Student: A tryptophan sits on a helix of this target, a bacterial short subunit dehydrogenase, near a strand that a binder can pair with. The starting design is a 74-residue minibinder.

Target: MSKIILITGASRGFGKLWAKALLKRGDKVAATARNIEDLNDLVSEFGNSVFPVKLNVDDREACFEAVQQVKAHFGRIDVLVNNAGFGLFGAIEETTEQQARAQMETNFFGVLWLNQAIVPVMRAQNSGHIIQVSSFLGLITLPVLGLYNASKYAVNGLSETLATEVKALGSMLA

Starting binder: MPVLNVSIARIKIDPKNGTLSALVLINNNGKGKLVEIDIKVDKDDDDDAEERLAARIIFAILDALEEAEEEEEQ

Here is the predicted structure of the unmutated complex.
């Protein structure tokens, strides 16, 4: 069964490779990138099965607009893969205020915005799945990745809470 | 609507052993499933190995979503 999958941060790394794997399987993918030109090779290879979306997840309004654009284009969203993020290397004592805020803005708040945008859509569909991409650094720590690790611990906490809330709300409405 | 928290570690195995590995923790509301994926790598330029690894990871995650839905229905 073909699925409609929204993947954030799909211009490189696992996001791009996952988009390719899903498209090769016959799914449809909405792929996001900060620079839409970075998605040109996916569009060239997979045509109408991929919908490229320019998105900086730091921008809350843009996150909500992107979800609505994907819904309008494909009619539904079956899976959200919250993958956009980056790693900040540096000892905790050396991290500037701007670096620390940027790490949390993308890795945590960007995930939050997409979750807030997607839940009403999936609730209206009465179906959908959210995949929050994290790392072992959300469970253990390594030196010189402290802020990145903190952001992934925060994502883990957000994910567990959202899962409980969505399950409880579904039970109450039934 | 299951929400899966996926923790991905890419464990690089030296080219001497000819493998590329990932350890993936798929957490469904406190119920963790640990998946270890190993890919055989040709000695020559094998950018296909990462693509095969990535595919194995996303399909394992999607299988875990289907399992979570089945458990909730029961």
């Amino acid at each position: 069964m073909s699925k409609i999958i929204l993947i954030t941060g799909a211009s490189r790394g696992f996001g791009k490779l996952w988009a390719k794997a899903l498209l090769k399987r016959g799914d449809k993918v909405a792929a996001t990138a900060r620079n839409i030109e970075d998605l040109n090779d996916l569009v060239s290879e997979f045509g109408n099965s991929v919908f490229p979306v320019k998105l900086n997840v730091d921008d809350r309004e843009a996150c909500f607009e992107a979800v609505q654009q994907v819904k309008a284009h494909f009619g539904r969203i079956d899976v959200l893969v919250n993958n956009a993020g980056f790693g900040l290397f540096g000892a905790i004592e050396e991290t500037t205020e701007q670096q620390a805020r940027a790490q949390m803005e993308t890795n945590f708040f960007g995930v939050l915005w997409l979750n807030q945008a997607i839940v009403p859509v999936m609730r209206a569909q009465n179906s959908g799945h959210i995949i929050q991409v994290s790392s072992f650094l959300g469970l253990i720590t390594l030196p010189v990745l402290g802020l990145y690790n903190a952001s992934k611990y925060a994502v883990n906490g957000l994910s567990e809470t959202l899962a409980t809330e969505v399950k409880a709300l579904g039970s109450m409405l039934a | 609507m299951p929400v899966l928290n996926v923790s991905i570690a890419r464990i690089k195995i030296d080219p001497k052993n000819g493998t590329l590995s990932a350890l993936v923790l798929i957490n469904n509301n406190g119920k963790g499933k640990l998946v270890e994926i190993d890919i055989k790598v040709d000695k020559d330029d094998d950018d296909d190995a990462e693509e095969r690894l990535a595919a194995r990871i996303i399909f394992a995650i999607l299988d875990a979503l289907e399992e979570a839905e089945e458990e909730e229905e029961q």

How do they meet?

Tutor: Every structure and outcome here is a computed prediction; nothing is measured. The binder's first strand pairs with the target's backbone from Ile130 to Ser134, while its helix lies against that tryptophan, Trp18, and its neighbours. Each variant is compared with the parent, the best binder so far.

Student: What happens with serine in place of Asn5, alanine in place of Leu23, histidine in place of Leu62 and isoleucine in place of Glu69?

Tutor: Predicted affinity decreases sharply. On the strand, the shorter Ser5 still hydrogen-bonds to target Asn156 but misses Ser159. Ala23 loses target Phe136, and Ile69 cannot keep the hydrogen bond to target His129. Any of these losses could contribute.

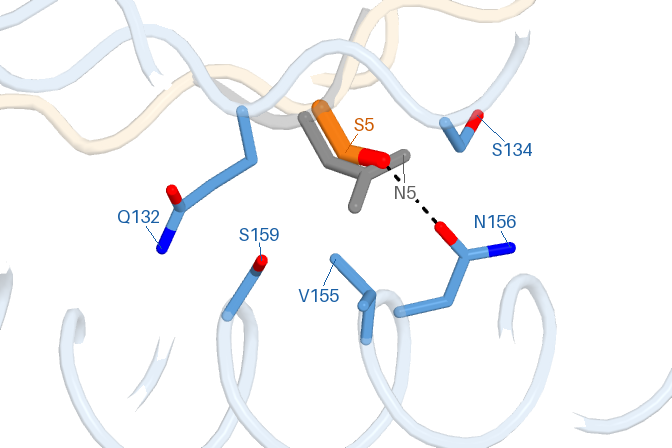
Serine in place of Asn5 near target Asn156 and Ser159, with the old side chain gray, the new one orange and target residues blue. In every panel, a dashed line is a polar contact in that particular model; the text counts only contacts that most of the models share.

Student: And arginine in place of Asn29, with methionine in place of Ile61?

Tutor: The pair is predicted to be beneficial and becomes the parent. Loop position 29, previously without a steady contact, now reaches target Ala163 and Lys167. On the helix, Met61 keeps target Ile131 and adds Trp18. The extra packing may outweigh putting arginine near a positive lysine.

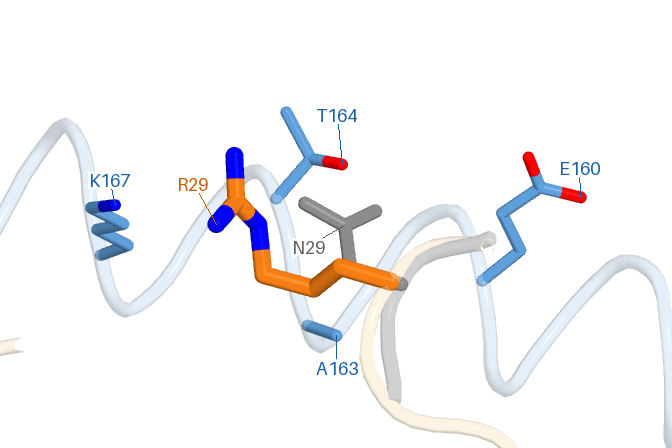
Arginine in place of Asn29, near target Ala163 and Lys167.

Student: What about isoleucine in place of Pro2, methionine in place of Val3 and aspartate in place of Glu51?

Tutor: Predicted affinity increases, and all three carry forward. Ile2, which unlike proline has a backbone NH, gains a backbone hydrogen bond to target His129. Met3 extends its packing to target Gln132 and Ser159. Asp51 keeps the salt bridge to target Lys20 but gives up Lys24.

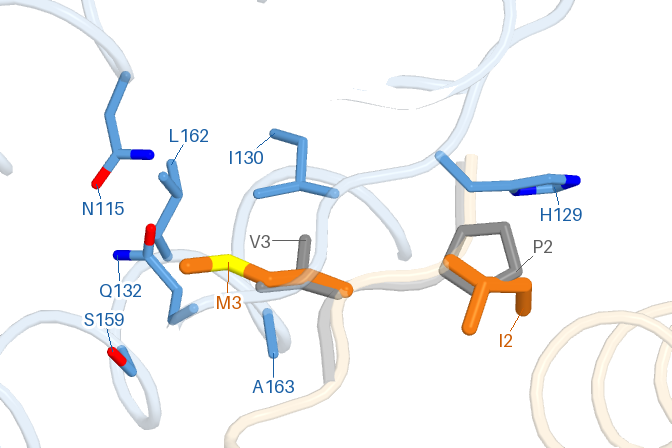
Methionine in place of Val3 and isoleucine in place of Pro2, near target His129, Ile130 and Ser159.

Student: Suppose we put valine in place of Met3, glutamate in place of Ser7, leucine in place of Ile13 and alanine in place of Leu65?

Tutor: That is predicted to be beneficial, giving a new parent. Position 7 trades target Ser135 and Phe136 for a salt bridge with Lys152, a plausible source of the gain. Val3 loses target Gln132, Ala65 retains only target His129, and position 13 still has no steady contact.

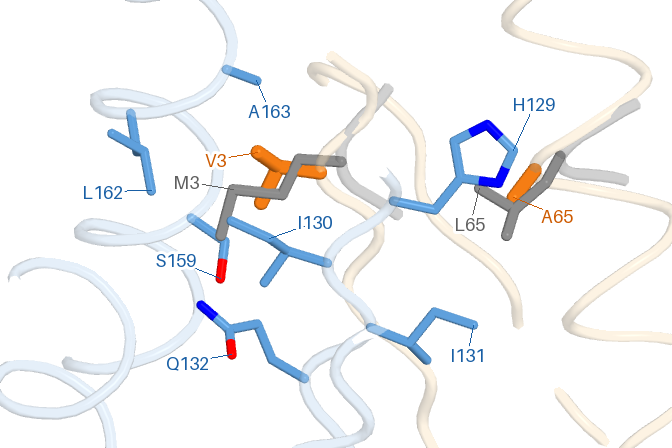
Valine in place of Met3 and alanine in place of Leu65, near target His129, Ile130 and Leu162.

Student: How about leucine in place of Met1, serine in place of Asn5, histidine in place of Glu7 and serine in place of Glu66?

Tutor: Predicted affinity decreases, so the parent stays. The salt bridges to target Lys152 and Lys3 disappear, as do position 5's hydrogen bonds. Leu1 still fits against target Val119, Met122 and Val166, so the polar losses seem the likelier cause.

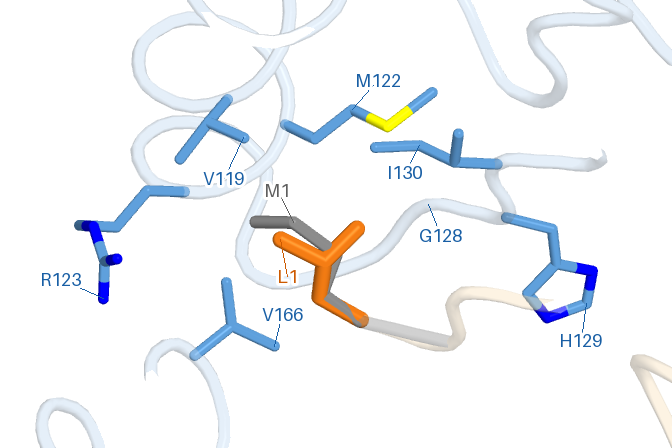
Leucine in place of Met1, near target Val119, Met122 and Val166.

Student: What of serine in place of Val3, lysine in place of Ala54 and valine in place of Ile58?

Tutor: Together they are predicted to be deleterious. Ser3 loses target Ile130 and Ser159, and a small polar group probably suits this largely hydrophobic patch poorly. Binder Asn5 also loses its bond to target Ser159. Both helix positions keep their partners.

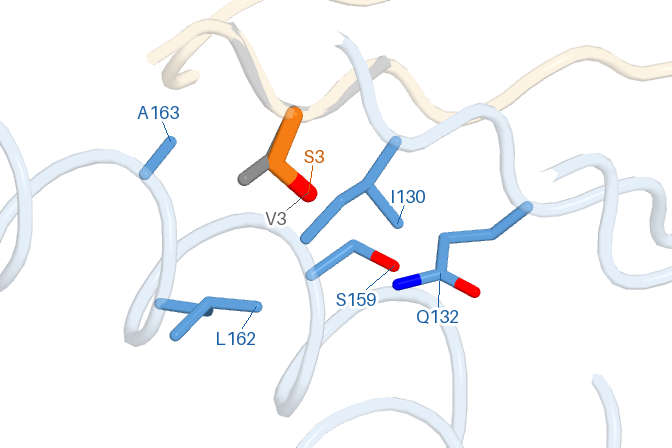
Serine in place of Val3, near target Ile130, Ser159 and Leu162.

Student: And isoleucine in place of Met1, with aspartate in place of Glu7?

Tutor: Here predicted affinity decreases. Branched Ile1 exchanges target Val119 for Ile130, while the shorter Asp7 keeps the salt bridge to target Lys152 without lying against it. Binder Asp51 also loses its bridge to target Lys20. Neither mutation can be singled out.

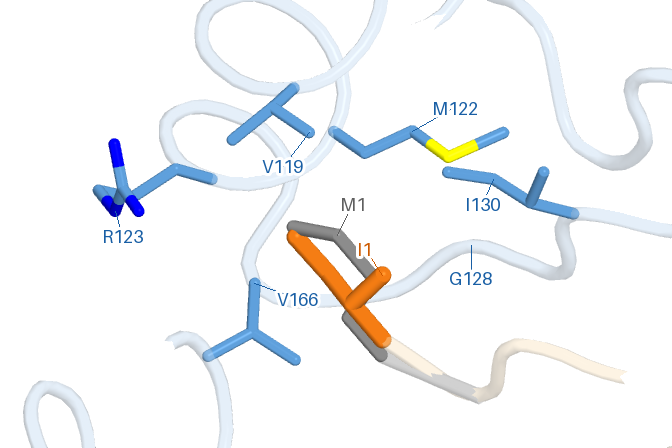
Isoleucine in place of Met1, near target Val119, Met122 and Ile130.

Student: What comes of arginine in place of Ile2, tyrosine in place of Ile11 and histidine in place of Glu50?

Tutor: This variant is predicted to be deleterious. The mutated positions keep their contacts, and binder Met1 merely loses target Arg123, so the contacts offer little explanation.

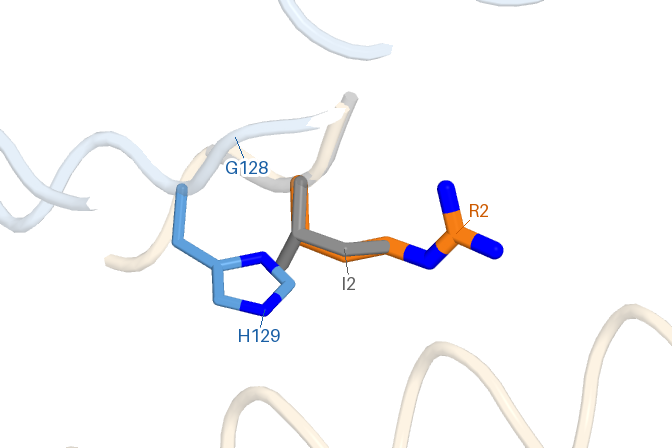
Arginine in place of Ile2, near target Gly128 and His129.

Student: Take glutamine in place of Asn5, aspartate in place of Glu7, leucine in place of Ala9 and glutamate in place of Asp51. What follows?

Tutor: The set is predicted to be neutral and is not kept. Gln5 still hydrogen-bonds to target Ser159, Asp7 pairs with target Lys152, and Glu51 regains target Lys24. Leu9 finds no steady partner. Preserving polarity and charge appears to leave some freedom in length.

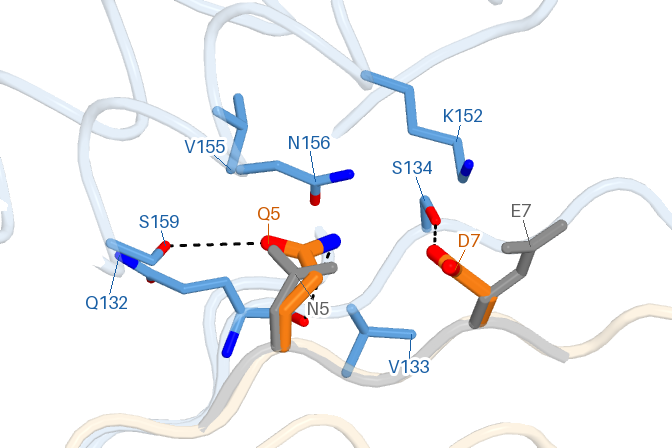
Glutamine in place of Asn5 and aspartate in place of Glu7, near target Lys152, Asn156 and Ser159.

Student: And valine in place of Ile11, with aspartate in place of Glu66?

Tutor: Predicted affinity is about unchanged, and the parent stays. Val11 still touches target Phe14. Asp66 keeps the salt bridge to target Lys3 and hydrogen-bonds to His129, perhaps offsetting the bond that binder Glu69 loses there.

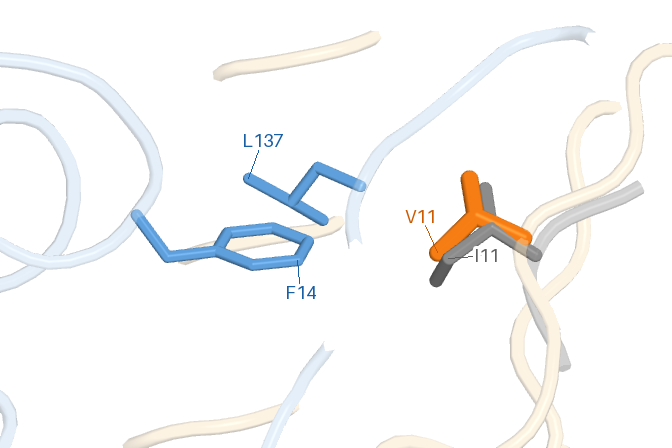
Valine in place of Ile11, near target Phe14 and Leu137.

Student: What if valine in place of Ile11 comes with isoleucine in place of Thr19 and methionine in place of Ile57?

Tutor: That too is predicted to be neutral and is left behind. Val11 touches target Phe14 and Leu137, Met57 covers target Phe14 and Trp18 as isoleucine does, and position 19 has no lasting contact. These hydrophobic exchanges seem tolerated.

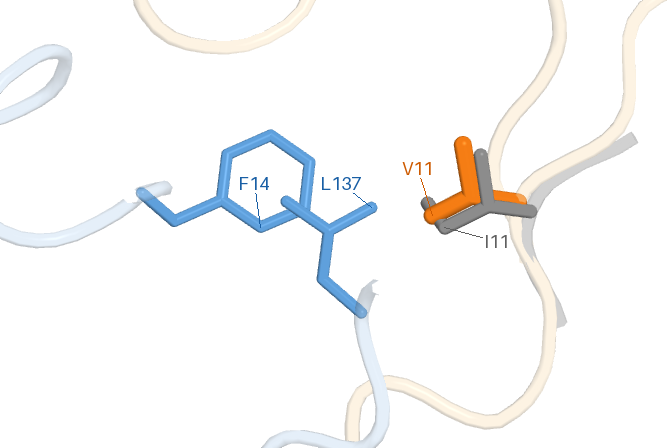
Valine in place of Ile11, beside target Phe14 and Leu137.

Student: How about leucine in place of Asn5, leucine in place of Ile11, and phenylalanine in place of both Leu53 and Ile58?

Tutor: Predicted affinity decreases greatly. Leucine cannot make position 5's side-chain hydrogen bonds, Leu11 loses target Phe14, and binder Ile57 loses target Trp18. Phe53 reaches target Phe14 and Phe58 adds target Val81, but those hydrophobic gains apparently do not compensate.

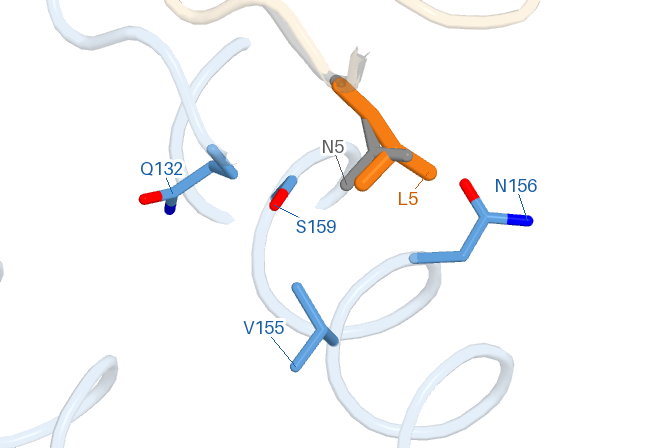
Leucine in place of Asn5, near target Gln132, Asn156 and Ser159.

Student: And glutamate in place of Asp51, methionine in place of Ile57 and aspartate in place of Glu66?

Tutor: Predicted affinity holds about level, so the parent remains. The acids still pair with target lysines, and Met57 meets the same aromatic rings. Regaining target Lys24 again brings no evident net benefit.

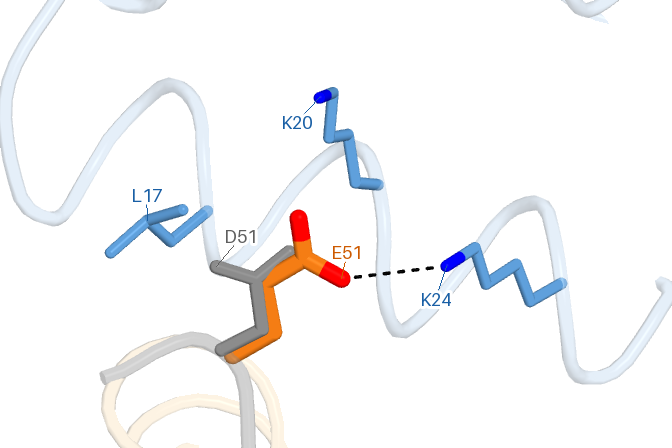
Glutamate in place of Asp51, near target Lys20 and Lys24.

Student: What about methionine in place of Ile8, aspartate in place of Arg29, methionine in place of Asp51 and glutamine in place of Phe59?

Tutor: The combination is predicted to be deleterious. Met8 keeps its aromatic partners, and Asp29 turns a like-charge encounter with target Lys167 into a salt bridge. However, Met51 trades its bridge to target Lys20 for packing, and Gln59 leaves target Ala21 and Leu22, only hydrogen-bonding to Arg25. Those losses may dominate.

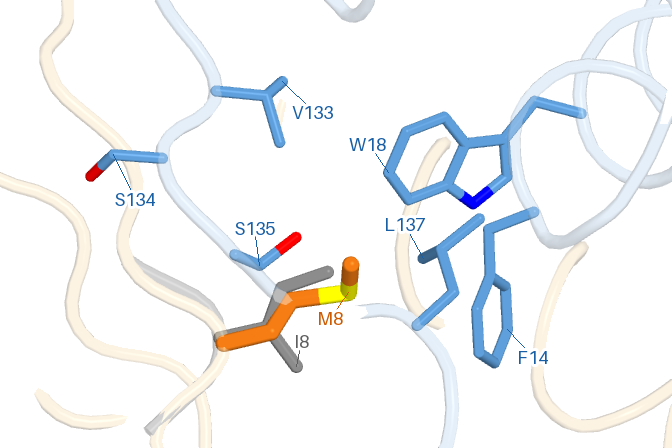
Methionine in place of Ile8, near target Phe14 and Trp18.

Student: Suppose we have leucine in place of Glu7, tryptophan in place of both Ala54 and Phe59, and asparagine in place of Leu62?

Tutor: Predicted affinity decreases steeply. The binder cannot be placed reliably, so its contacts are unknown. Removing target Lys152's acidic partner could matter, as could a bulky ring where Ala54 lies against the target helix, but both are conjecture.

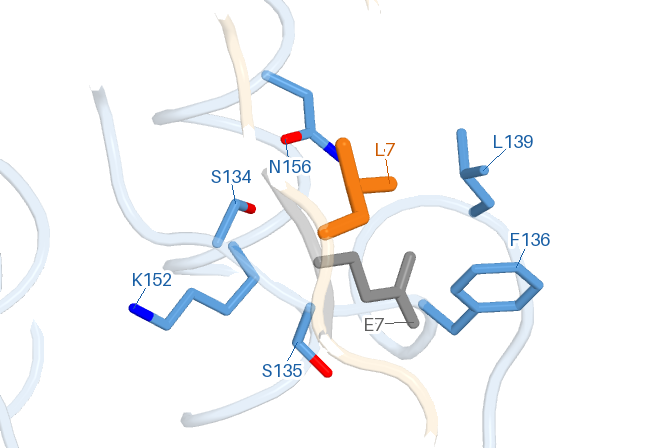
Leucine in place of Glu7, with target Phe136 and Lys152.

Student: What happens with histidine in place of Ile2, valine in place of both Leu4 and Ile8, and tyrosine in place of Phe59?

Tutor: They are predicted to be strongly deleterious. Positions 2 and 4 keep their backbone pairing, but His2 loses target His129. The shorter Val8 leaves target Phe14 and Trp18 for Ser135 and Leu137, and Tyr59 loses target Ala21 and Leu22. Strand pairing seems to need side-chain packing around it.

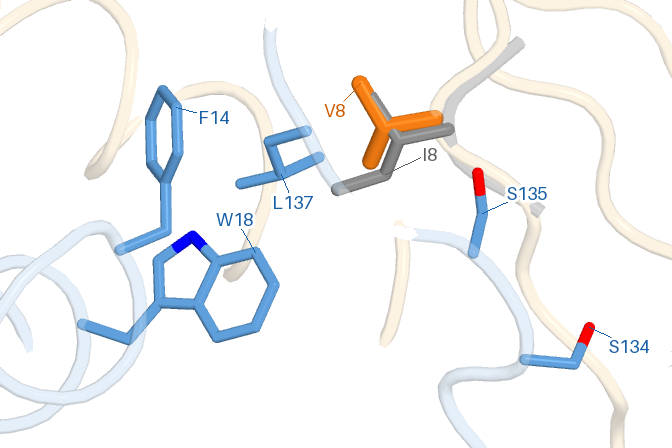
Valine in place of Ile8, near target Phe14, Trp18 and Leu137.

Student: And glutamate in place of Met1, valine in place of both Ile2 and Leu62, and alanine in place of Ile57?

Tutor: There is a large decrease in predicted affinity, and the binder shifts. Glu1 abandons methionine's largely hydrophobic patch, probably a poor home for a charge, and binder Val3 loses target Ile130, Ser159 and Leu162. Ala57 loses target Phe14 and only grazes Trp18, while Val62 keeps target Val79 and adds Lys3.

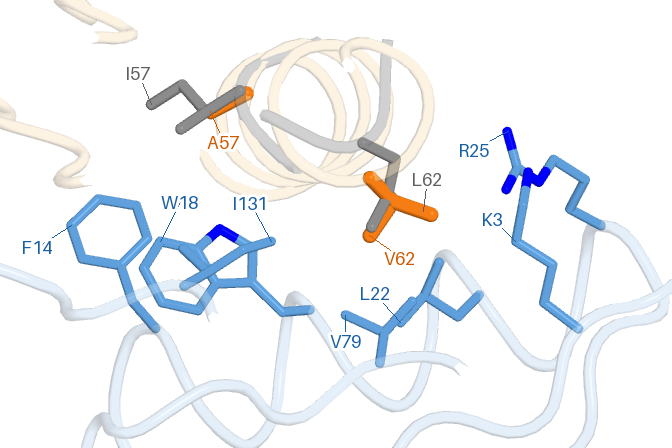
Valine in place of Leu62 and alanine in place of Ile57, near target Phe14, Trp18 and Val79.

Student: Which design is best overall?

Tutor: The fourth variant, with predicted affinity far above the start. It differs from the starting binder by carrying Ile2, Glu7, Leu13, Arg29, Asp51, Met61 and Ala65, and its interface is modelled confidently.

Final binder: MIVLNVEIARIKLDPKNGTLSALVLINNRGKGKLVEIDIKVDKDDDDDAEDRLAARIIFAMLDAAEEAEEEEEQ

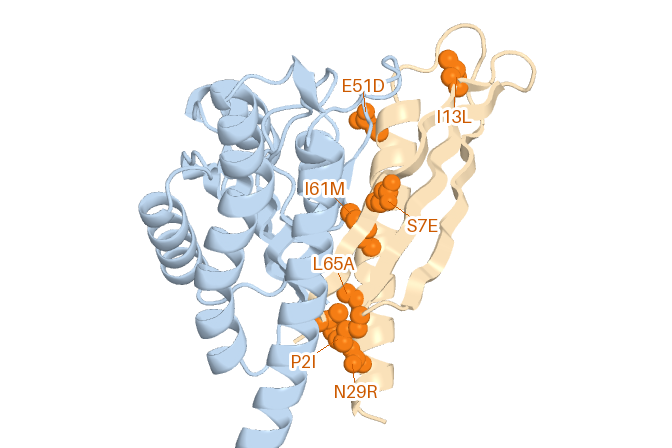
The final complex, with the target pale blue, the binder pale orange and side chains that differ from the start as orange spheres.

Student: So what does this target want from a binder?

Tutor: Mutations always come in groups here, so individual preferences are inferences. The predictions favor a strand whose positions 2, 4 and 6 pair with the target's backbone, with hydrophobic side chains at its start: methionine at 1 against target Val119, Met122 and Val166, and valine or methionine at 3 against target Ile130 and Leu162. Further along, they favor an amide at 5 near target Asn156 and Ser159, and an acid at 7 for target Lys152.

They also favor hydrophobic cover over target Phe14, Trp18 and Leu22 from binder positions 8, 11, 54, 57, 58, 59 and 61, flanked by either acid at 51 and 66 for target Lys20 and Lys3. They argue against a charge at 1, serine at 3, serine or leucine at 5, smaller side chains at 8 or 57, bulk at 54, polar groups at 59, and removing the acids that meet the target's lysines.